Our target is a DUF1905 domain-containing protein from Actinomycetota, and the sequence we use may be just one domain of it.

Here is the target: MDDYEFSAELWIWQARQEDGWTFLSVPDEVSEEIRAYAASRPPTGFGSVRVSVTIEDSTWQTSVFPGDSGRYALPIKKAVRRAQGIEAGDVATVRLRIIDS

And here is the nanobody we start from: QVQLVESGGGSVQAGGSLRLSCAASGSTSSVFAYGWFRQAPGKEREGVAALNVPLGLTYYADSVKGRFTVSLDNAKNTVYLQMNSLKPEDTALYYCAATRTFISGPGRPSGYSYWGQGTQVTVSA

The predicted pose of the binder on its target:
């Protein structure tokens, strides 16, 4: 229903592993909107919310997951990172829509 | 390839506790989530608990919330299921499972590609 647009930096979660997952933190204002939506819906497994995401000309569906400090974490799959030439440390402009099912 | 070996099952009286262990080996660095499932005779396999490795998020089935705790020791690549206040209806064969892909439905068996052989938990009245 609502489209959100914002810019944020990509980061790698690298706990104790050589390869990590690449995420982008959803800003506070947008995260509050997602949390309000999630609160109005039946709980999901990991507390995640399904979203459609666009970076430049790449659009895909994924989920955002509750993260630290109330910000949702958005995973950025490898195919998108390769297509857009982006990596951890880069800033991407994201358009995000919650998939209402 | 991820290989999973469960241990710690056994018999216990209602109200008791058990801790299950799941030792993971192989290509564990890319595991996104570990799950605990159980299957009683004549019933479908059901999700019990799960853990999202990158973010530390957990999932519990309603029937075990407040009684079971899932955790991961990254150094040992071992996933635990602490089961407290056990009930006869918790009797089942318990399986550890893992996936290397993002999933949003951690209680569904179809999201997991790697499975252990199972460990039996029997809770007597």
């Amino acid at each position: 229903m609502d489209d959100y647009e914002f810019s944020a930096e990509l980061w790698i979660w690298q706990a104790r592993q050589e390869d990590g997952w690449t995420f982008l933190s959803v800003p506070d204002e947008v995260s509050e909107e997602i949390r309000a939506y999630a609160a109005s819906r039946p709980p999901t497994g990991f507390g995640s919310v399904r979203v459609s995401v666009t970076i430049e000309d790449s659009t895909w569906q994924t989920s955002v997951f509750p993260g630290d400090s109330g910000r949702y974490a958005l995973p950025i799959k490898k195919a998108v990172r390769r297509a857009q030439g982006i990596e951890a440390g880069d800033v991407a402009t994201v358009r995000l829509r919650i998939i209402d099912s | 390839q991820v290989q999973l070996v469960e241990s710690g099952g056994g018999s216990v009286q209602a109200g008791g506790s058990l801790r299950l262990s799941c030792a993971a080996s192989g290509s564990t660095s890319s595991v996104f989530a570990y799950g605990w499932f159980r299957q009683a005779p004549g019933k479908e396999r059901e999700g019990v608990a799960a853990l999202n490795v990158p973010l530390g998020l957990t999932y519990y089935a309603d029937s075990v919330k407040g009684r079971f705790t899932v955790s991961l020791d990254n150094a040992k690549n071992t996933v635990y299921l602490q089961m407290n206040s056990l009930k006869p209806e918790d009797t089942a064969l318990y399986y550890c499972a893992a996936t290397r892909t993002f999933i949003s439905g951690p209680g569904r068996p179809s999201g997991y590609s790697y499975w252990g052989q199972g460990t039996q938990v029997t809770v007597s009245a």

The site combines strands, which supply target residues such as W13, W21, F23, R50, S63 and F65, with loops carrying R16, E18, G45, F46 and S48. The nanobody meets it mainly through CDR2, helped by F32 and A33 in CDR1 and F102 and P106 in CDR3. We number each chain sequentially, without an antibody scheme, and every mutation is in the nanobody. All the structures and effects here come from a prediction model, and real binding may differ.

We begin with V53P in CDR2, and the calculation disfavors it against the starting design, our current lead. The valine rests on the target's W13, whereas the mutant cannot be placed reliably. A proline here would sit directly before the nanobody's P54, which may constrain the loop too much.

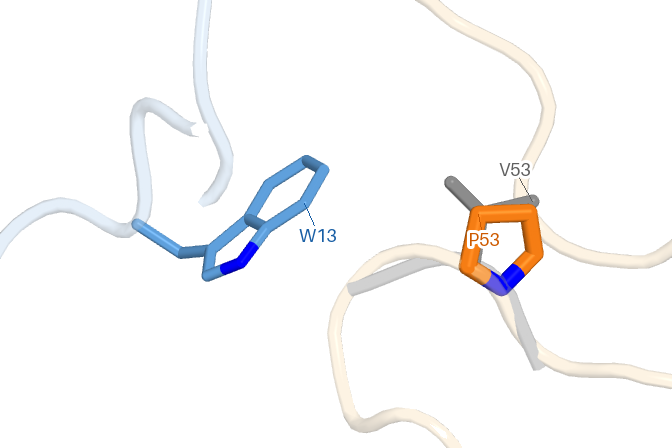
V53P is overlaid on the earlier pose near target W13, with the old side chain gray, the new one orange and the target blue. Throughout, dashed lines are the polar contacts of just the one model drawn; the discussion ignores those that don't recur across predictions.

The next candidate combines L51A in CDR2 with I103F in CDR3, and it ranks lower. Both original residues only graze the target's F46, with I103 also brushing its F65. The model settles on no convincing complex. These side chains may support the loops themselves, but we cannot tell which change matters.

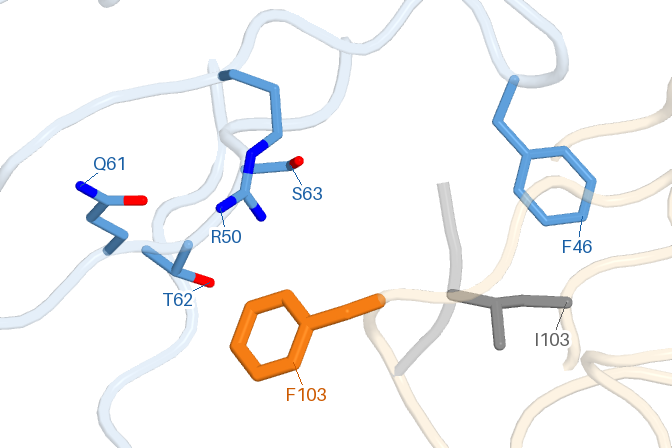
I103F is overlaid on the earlier pose near target F46, R50, T62 and S63.

Now take S104D in CDR3, where the predicted effect is strongly positive. The serine lies loosely beside the target's S48, R50 and S63. Aspartate forms a salt bridge with R50 and a hydrogen bond to S63, while the nanobody's F102 gains packing against target S63 and F65. A short, negatively charged side chain appears well matched to this pocket of arginine and hydroxyl groups. This becomes the current lead.

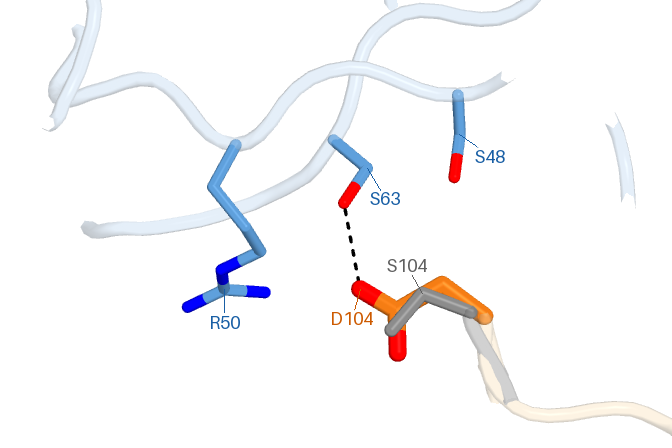
S104D is shown with target S48, R50 and S63.

On that background, N52S in CDR2 with G105R in CDR3 ranks higher. Serine keeps the asparagine's contact with target F46, and arginine just reaches target T44, where glycine had no stable partner. Elsewhere, the nanobody's F32 gains target F46 and its framework N74 makes a backbone hydrogen bond with target R16, although P54 loses one with target W13. The gain may reflect a general resettling, and neither mutation can claim it alone. We carry both forward.

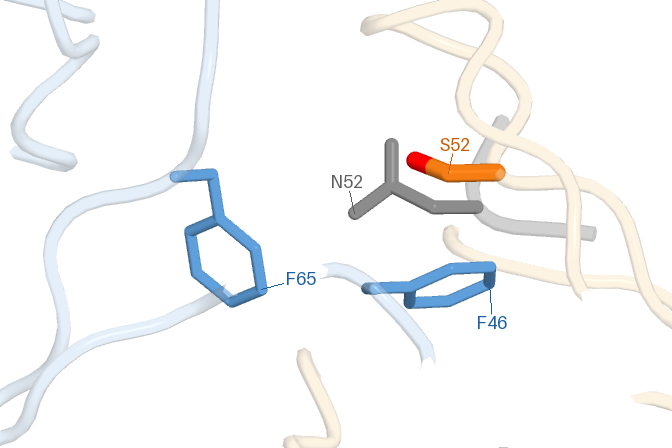
N52S is shown with target F46 and F65.

Pairing V53P with F102A in CDR3 is heavily disfavored. In the current lead, V53 touches target W13 and F102 lies against target T62 and F65; the mutant has no dependable pose. Alanine removes much hydrophobic surface, but the proline was already unfavorable alone, so we cannot apportion the loss.

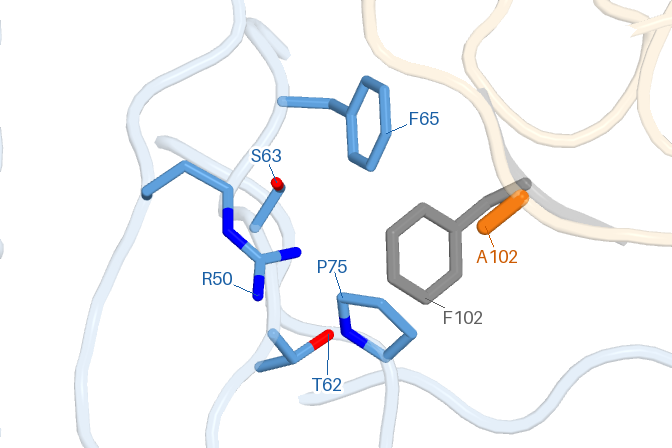
F102A is overlaid on the earlier pose near target T62, S63, F65 and P75.

V53P with G111A also ranks far lower, again without a trustworthy complex. G111, in CDR3, has no regular target contact, so any effect there would presumably act through loop shape. What these candidates share is proline replacing the valine that meets target W13.

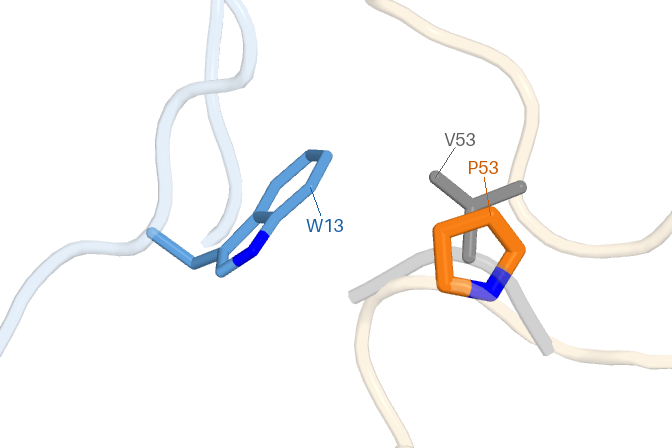
V53P is overlaid on the current lead's pose beside target W13.

Next come S52A and P106D, and together they underperform badly in silico. Alanine still touches target F46, and aspartate, like the CDR3 proline, still meets target G45 and F46. But the nanobody's D104 loses its hydrogen bond to target S48, and its F32 loses target F46. Exchanging a rigid, nonpolar ring for a charge may unsettle CDR3, though the alanine could contribute.

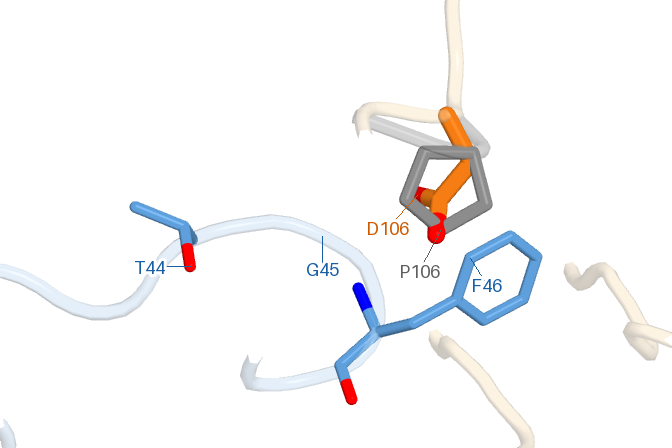
P106D is shown with target T44, G45 and F46.

For S29F in CDR1 with P54I in CDR2, the predicted effect is strongly negative. S29 hydrogen-bonds to target E18, and P54 nestles among target W13, W21 and F23. The mutant's placement is uncertain. Proline rings often stack well on aromatics, so losing that fit is a plausible cause, as is losing the serine's hydroxyl.

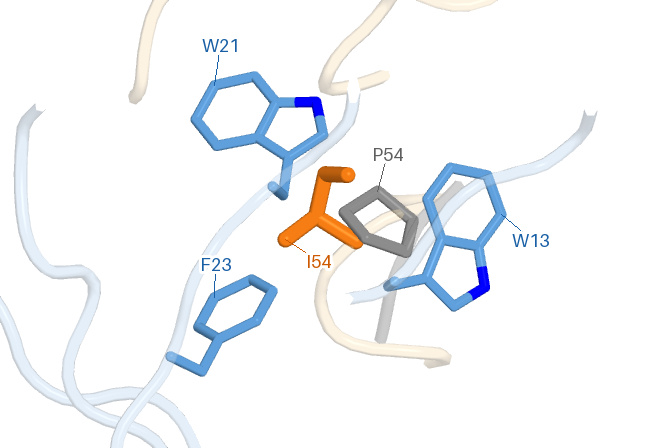
P54I is overlaid on the earlier pose near target W13, W21 and F23.

The calculation disfavors the following candidate, F32L with T101L. The CDR1 phenylalanine spans target W21, F46 and F65, while leucine retains only W21. In CDR3, position 101 gives up a faint contact with that same tryptophan. Despite some new contacts elsewhere, the shorter reach at position 32 is a likely, though untested, explanation.

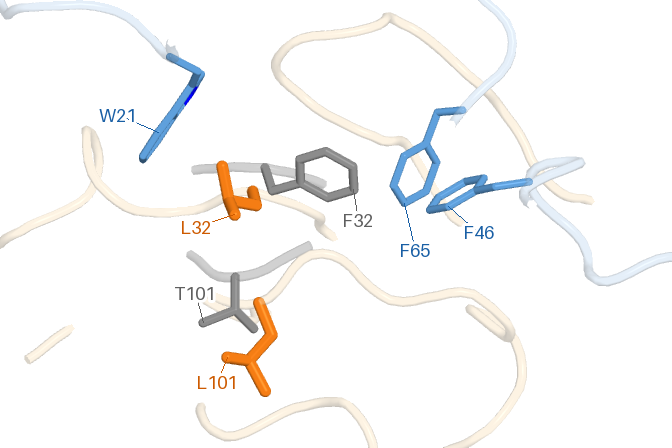
F32L and T101L are shown with target W21, F46 and F65.

R108I, in CDR3, leaves the ranking essentially unchanged. Neither side chain engages the target consistently, which fits the indifference to losing a charge. We keep the arginine.

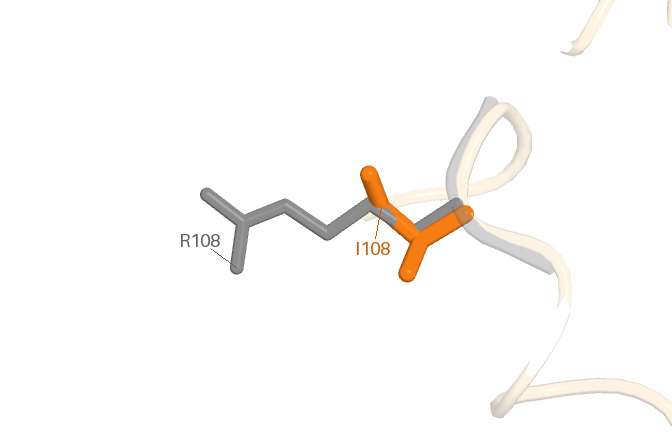
R108I is shown with no target residue close enough to draw.

With P106I, the design ranks much lower. Proline sits against target G45 and F46, and with isoleucine the model finds no reliable arrangement. Since isoleucine is nonpolar too, this suggests that proline's compact shape or backbone restraint is what counts, consistent with the aspartate candidate.

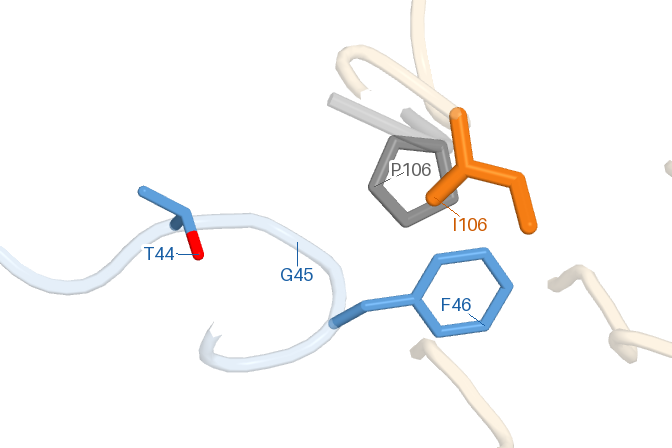
P106I is shown with target T44, G45 and F46.

What about D104S? The reversal is strongly disfavored. In the current lead, the aspartate hydrogen-bonds to target S48 and S63, while serine merely skims these residues and target R50. The bond between the nanobody's N74 and target R16 also disappears. We have now seen the preference for aspartate in both directions.

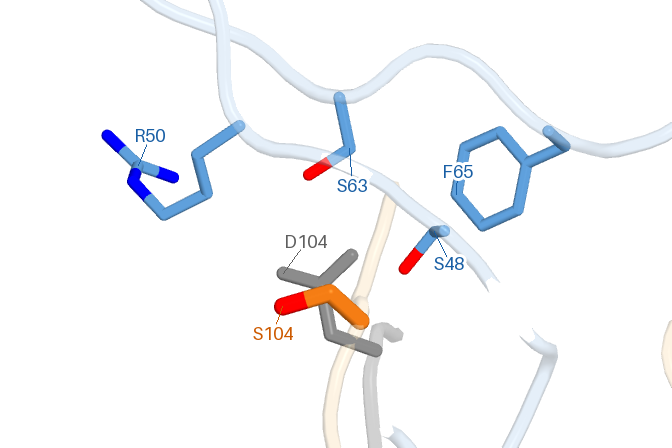
D104S is shown with target S48, R50, S63 and F65.

S29N comes out about level with the current lead. Serine hydrogen-bonds to target E18, and asparagine bonds to target R16 instead. One polar contact seems to substitute for another, and we stay with serine.

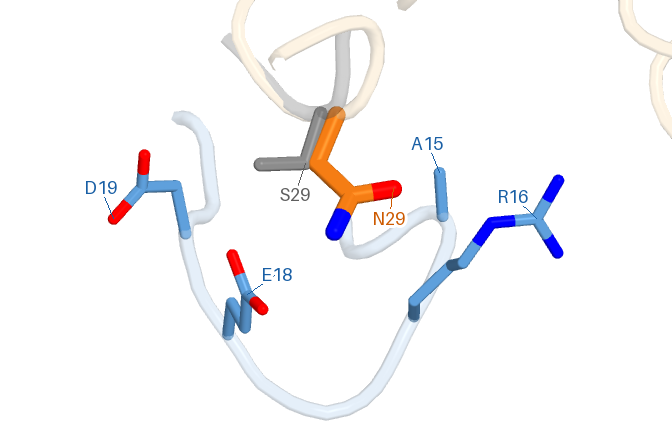
S29N is shown with target R16, E18 and D19.

For S52L, the predicted effect is roughly neutral. Leucine keeps target F46 and adds F65, but the nanobody's F32 and A33 both lose touch with F46. Gains and losses may cancel, so position 52 evidently has room for a larger residue without profiting from it. Serine remains.

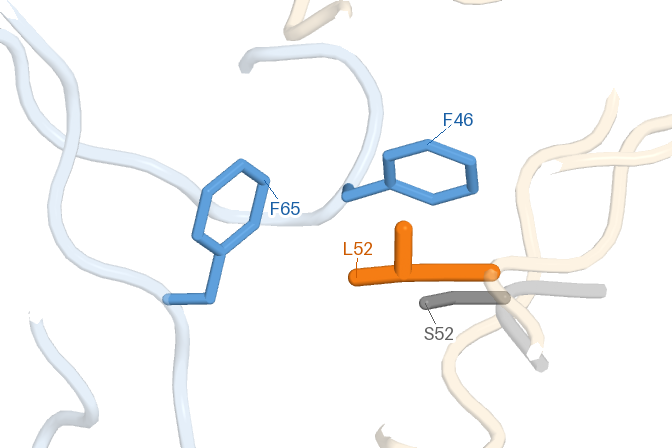
S52L is shown with target F46 and F65.

The V53F candidate underperforms in silico. Phenylalanine preserves the valine's contact with target W13 and extends to A15, while the nanobody's F102 shifts from target T62 to P75. These contacts do not readily explain the decline.

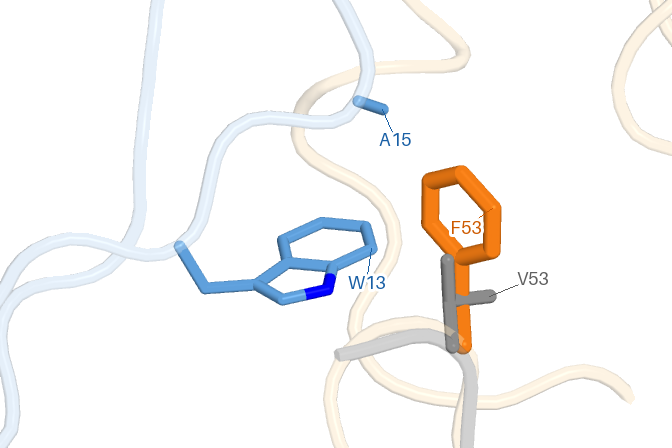
V53F is shown with target W13 and A15.

Combining P54H and Y59F, both in CDR2, has a large negative predicted effect, and no credible pose emerges. P54 normally fits against target W13, W21 and F23, and Y59 against target G45 and F46. Phenylalanine keeps the tyrosine's ring, so the bigger, more polar histidine is the likelier culprit, though neither is tested alone.

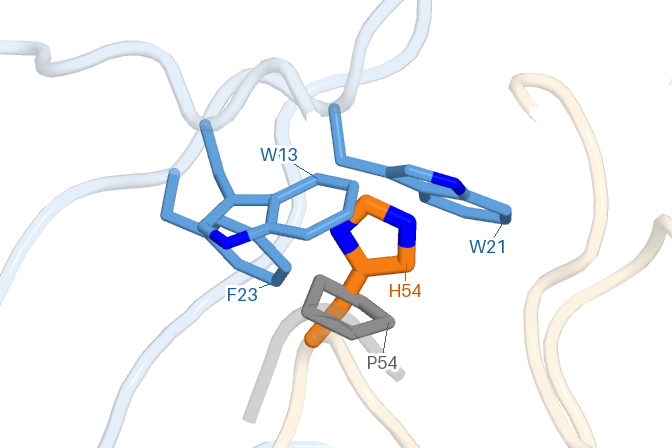
P54H is overlaid on the earlier pose near target W13, W21 and F23.

Then we have R100N with F102I, both in CDR3, a pair the calculation favors. Position 100 only brushes target W21 before and after. At position 102, phenylalanine meets target T62 and F65, whereas isoleucine keeps F65 and trades T62 for W21 and P75. The branched side chain may fit this hydrophobic patch better, although removing the arginine could also help. We keep both.

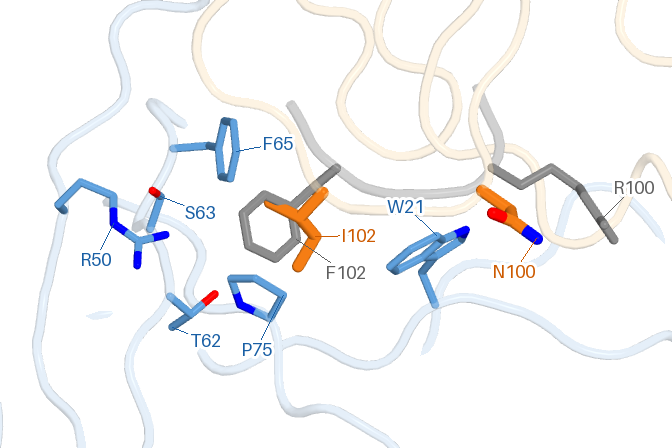
F102I and R100N are shown with target W21, T62, F65 and P75.

That candidate is the best overall. It carries N52S, R100N, F102I, S104D and G105R, ranks far above the start, and has a confidently predicted interface.

Its sequence is: QVQLVESGGGSVQAGGSLRLSCAASGSTSSVFAYGWFRQAPGKEREGVAALSVPLGLTYYADSVKGRFTVSLDNAKNTVYLQMNSLKPEDTALYYCAATNTIIDRPGRPSGYSYWGQGTQVTVSA

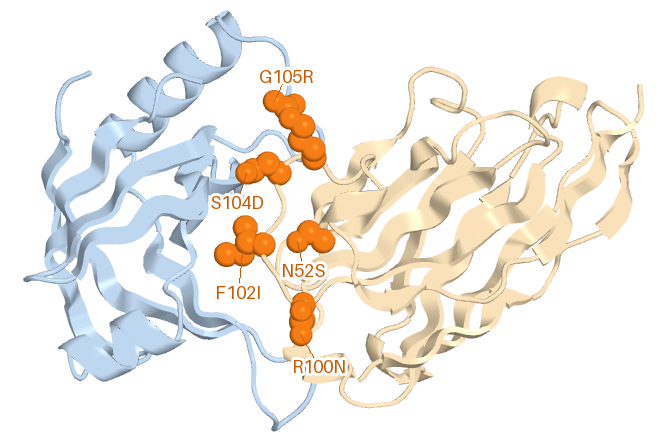
The final complex has the target in pale blue, the nanobody in pale orange and the side chains that differ from the start as orange spheres.

So what does this target want? The predictions favor nonpolar cover for its aromatic residues. Nanobody V53 and P54 meet target W13, P54 and L55 meet F23, and F32 and I102 meet W21 and F65. Target F46 is surrounded by nanobody A33, A50, S52, L57, Y59 and P106. Beside that surface, the clearest preference is for aspartate at nanobody position 104, which in the final model pairs with target R50 and hydrogen-bonds to S48 and S63.

On the nanobody, the predictions favor keeping proline at 106 and valine at 53, and, less certainly because those changes came in pairs, proline at 54 and phenylalanine at 32. They argue against proline or phenylalanine at 53, isoleucine at 106 and serine at 104. There is more freedom at 29, where serine or asparagine serves, at 52, which accepts leucine, and at 108, away from the interface.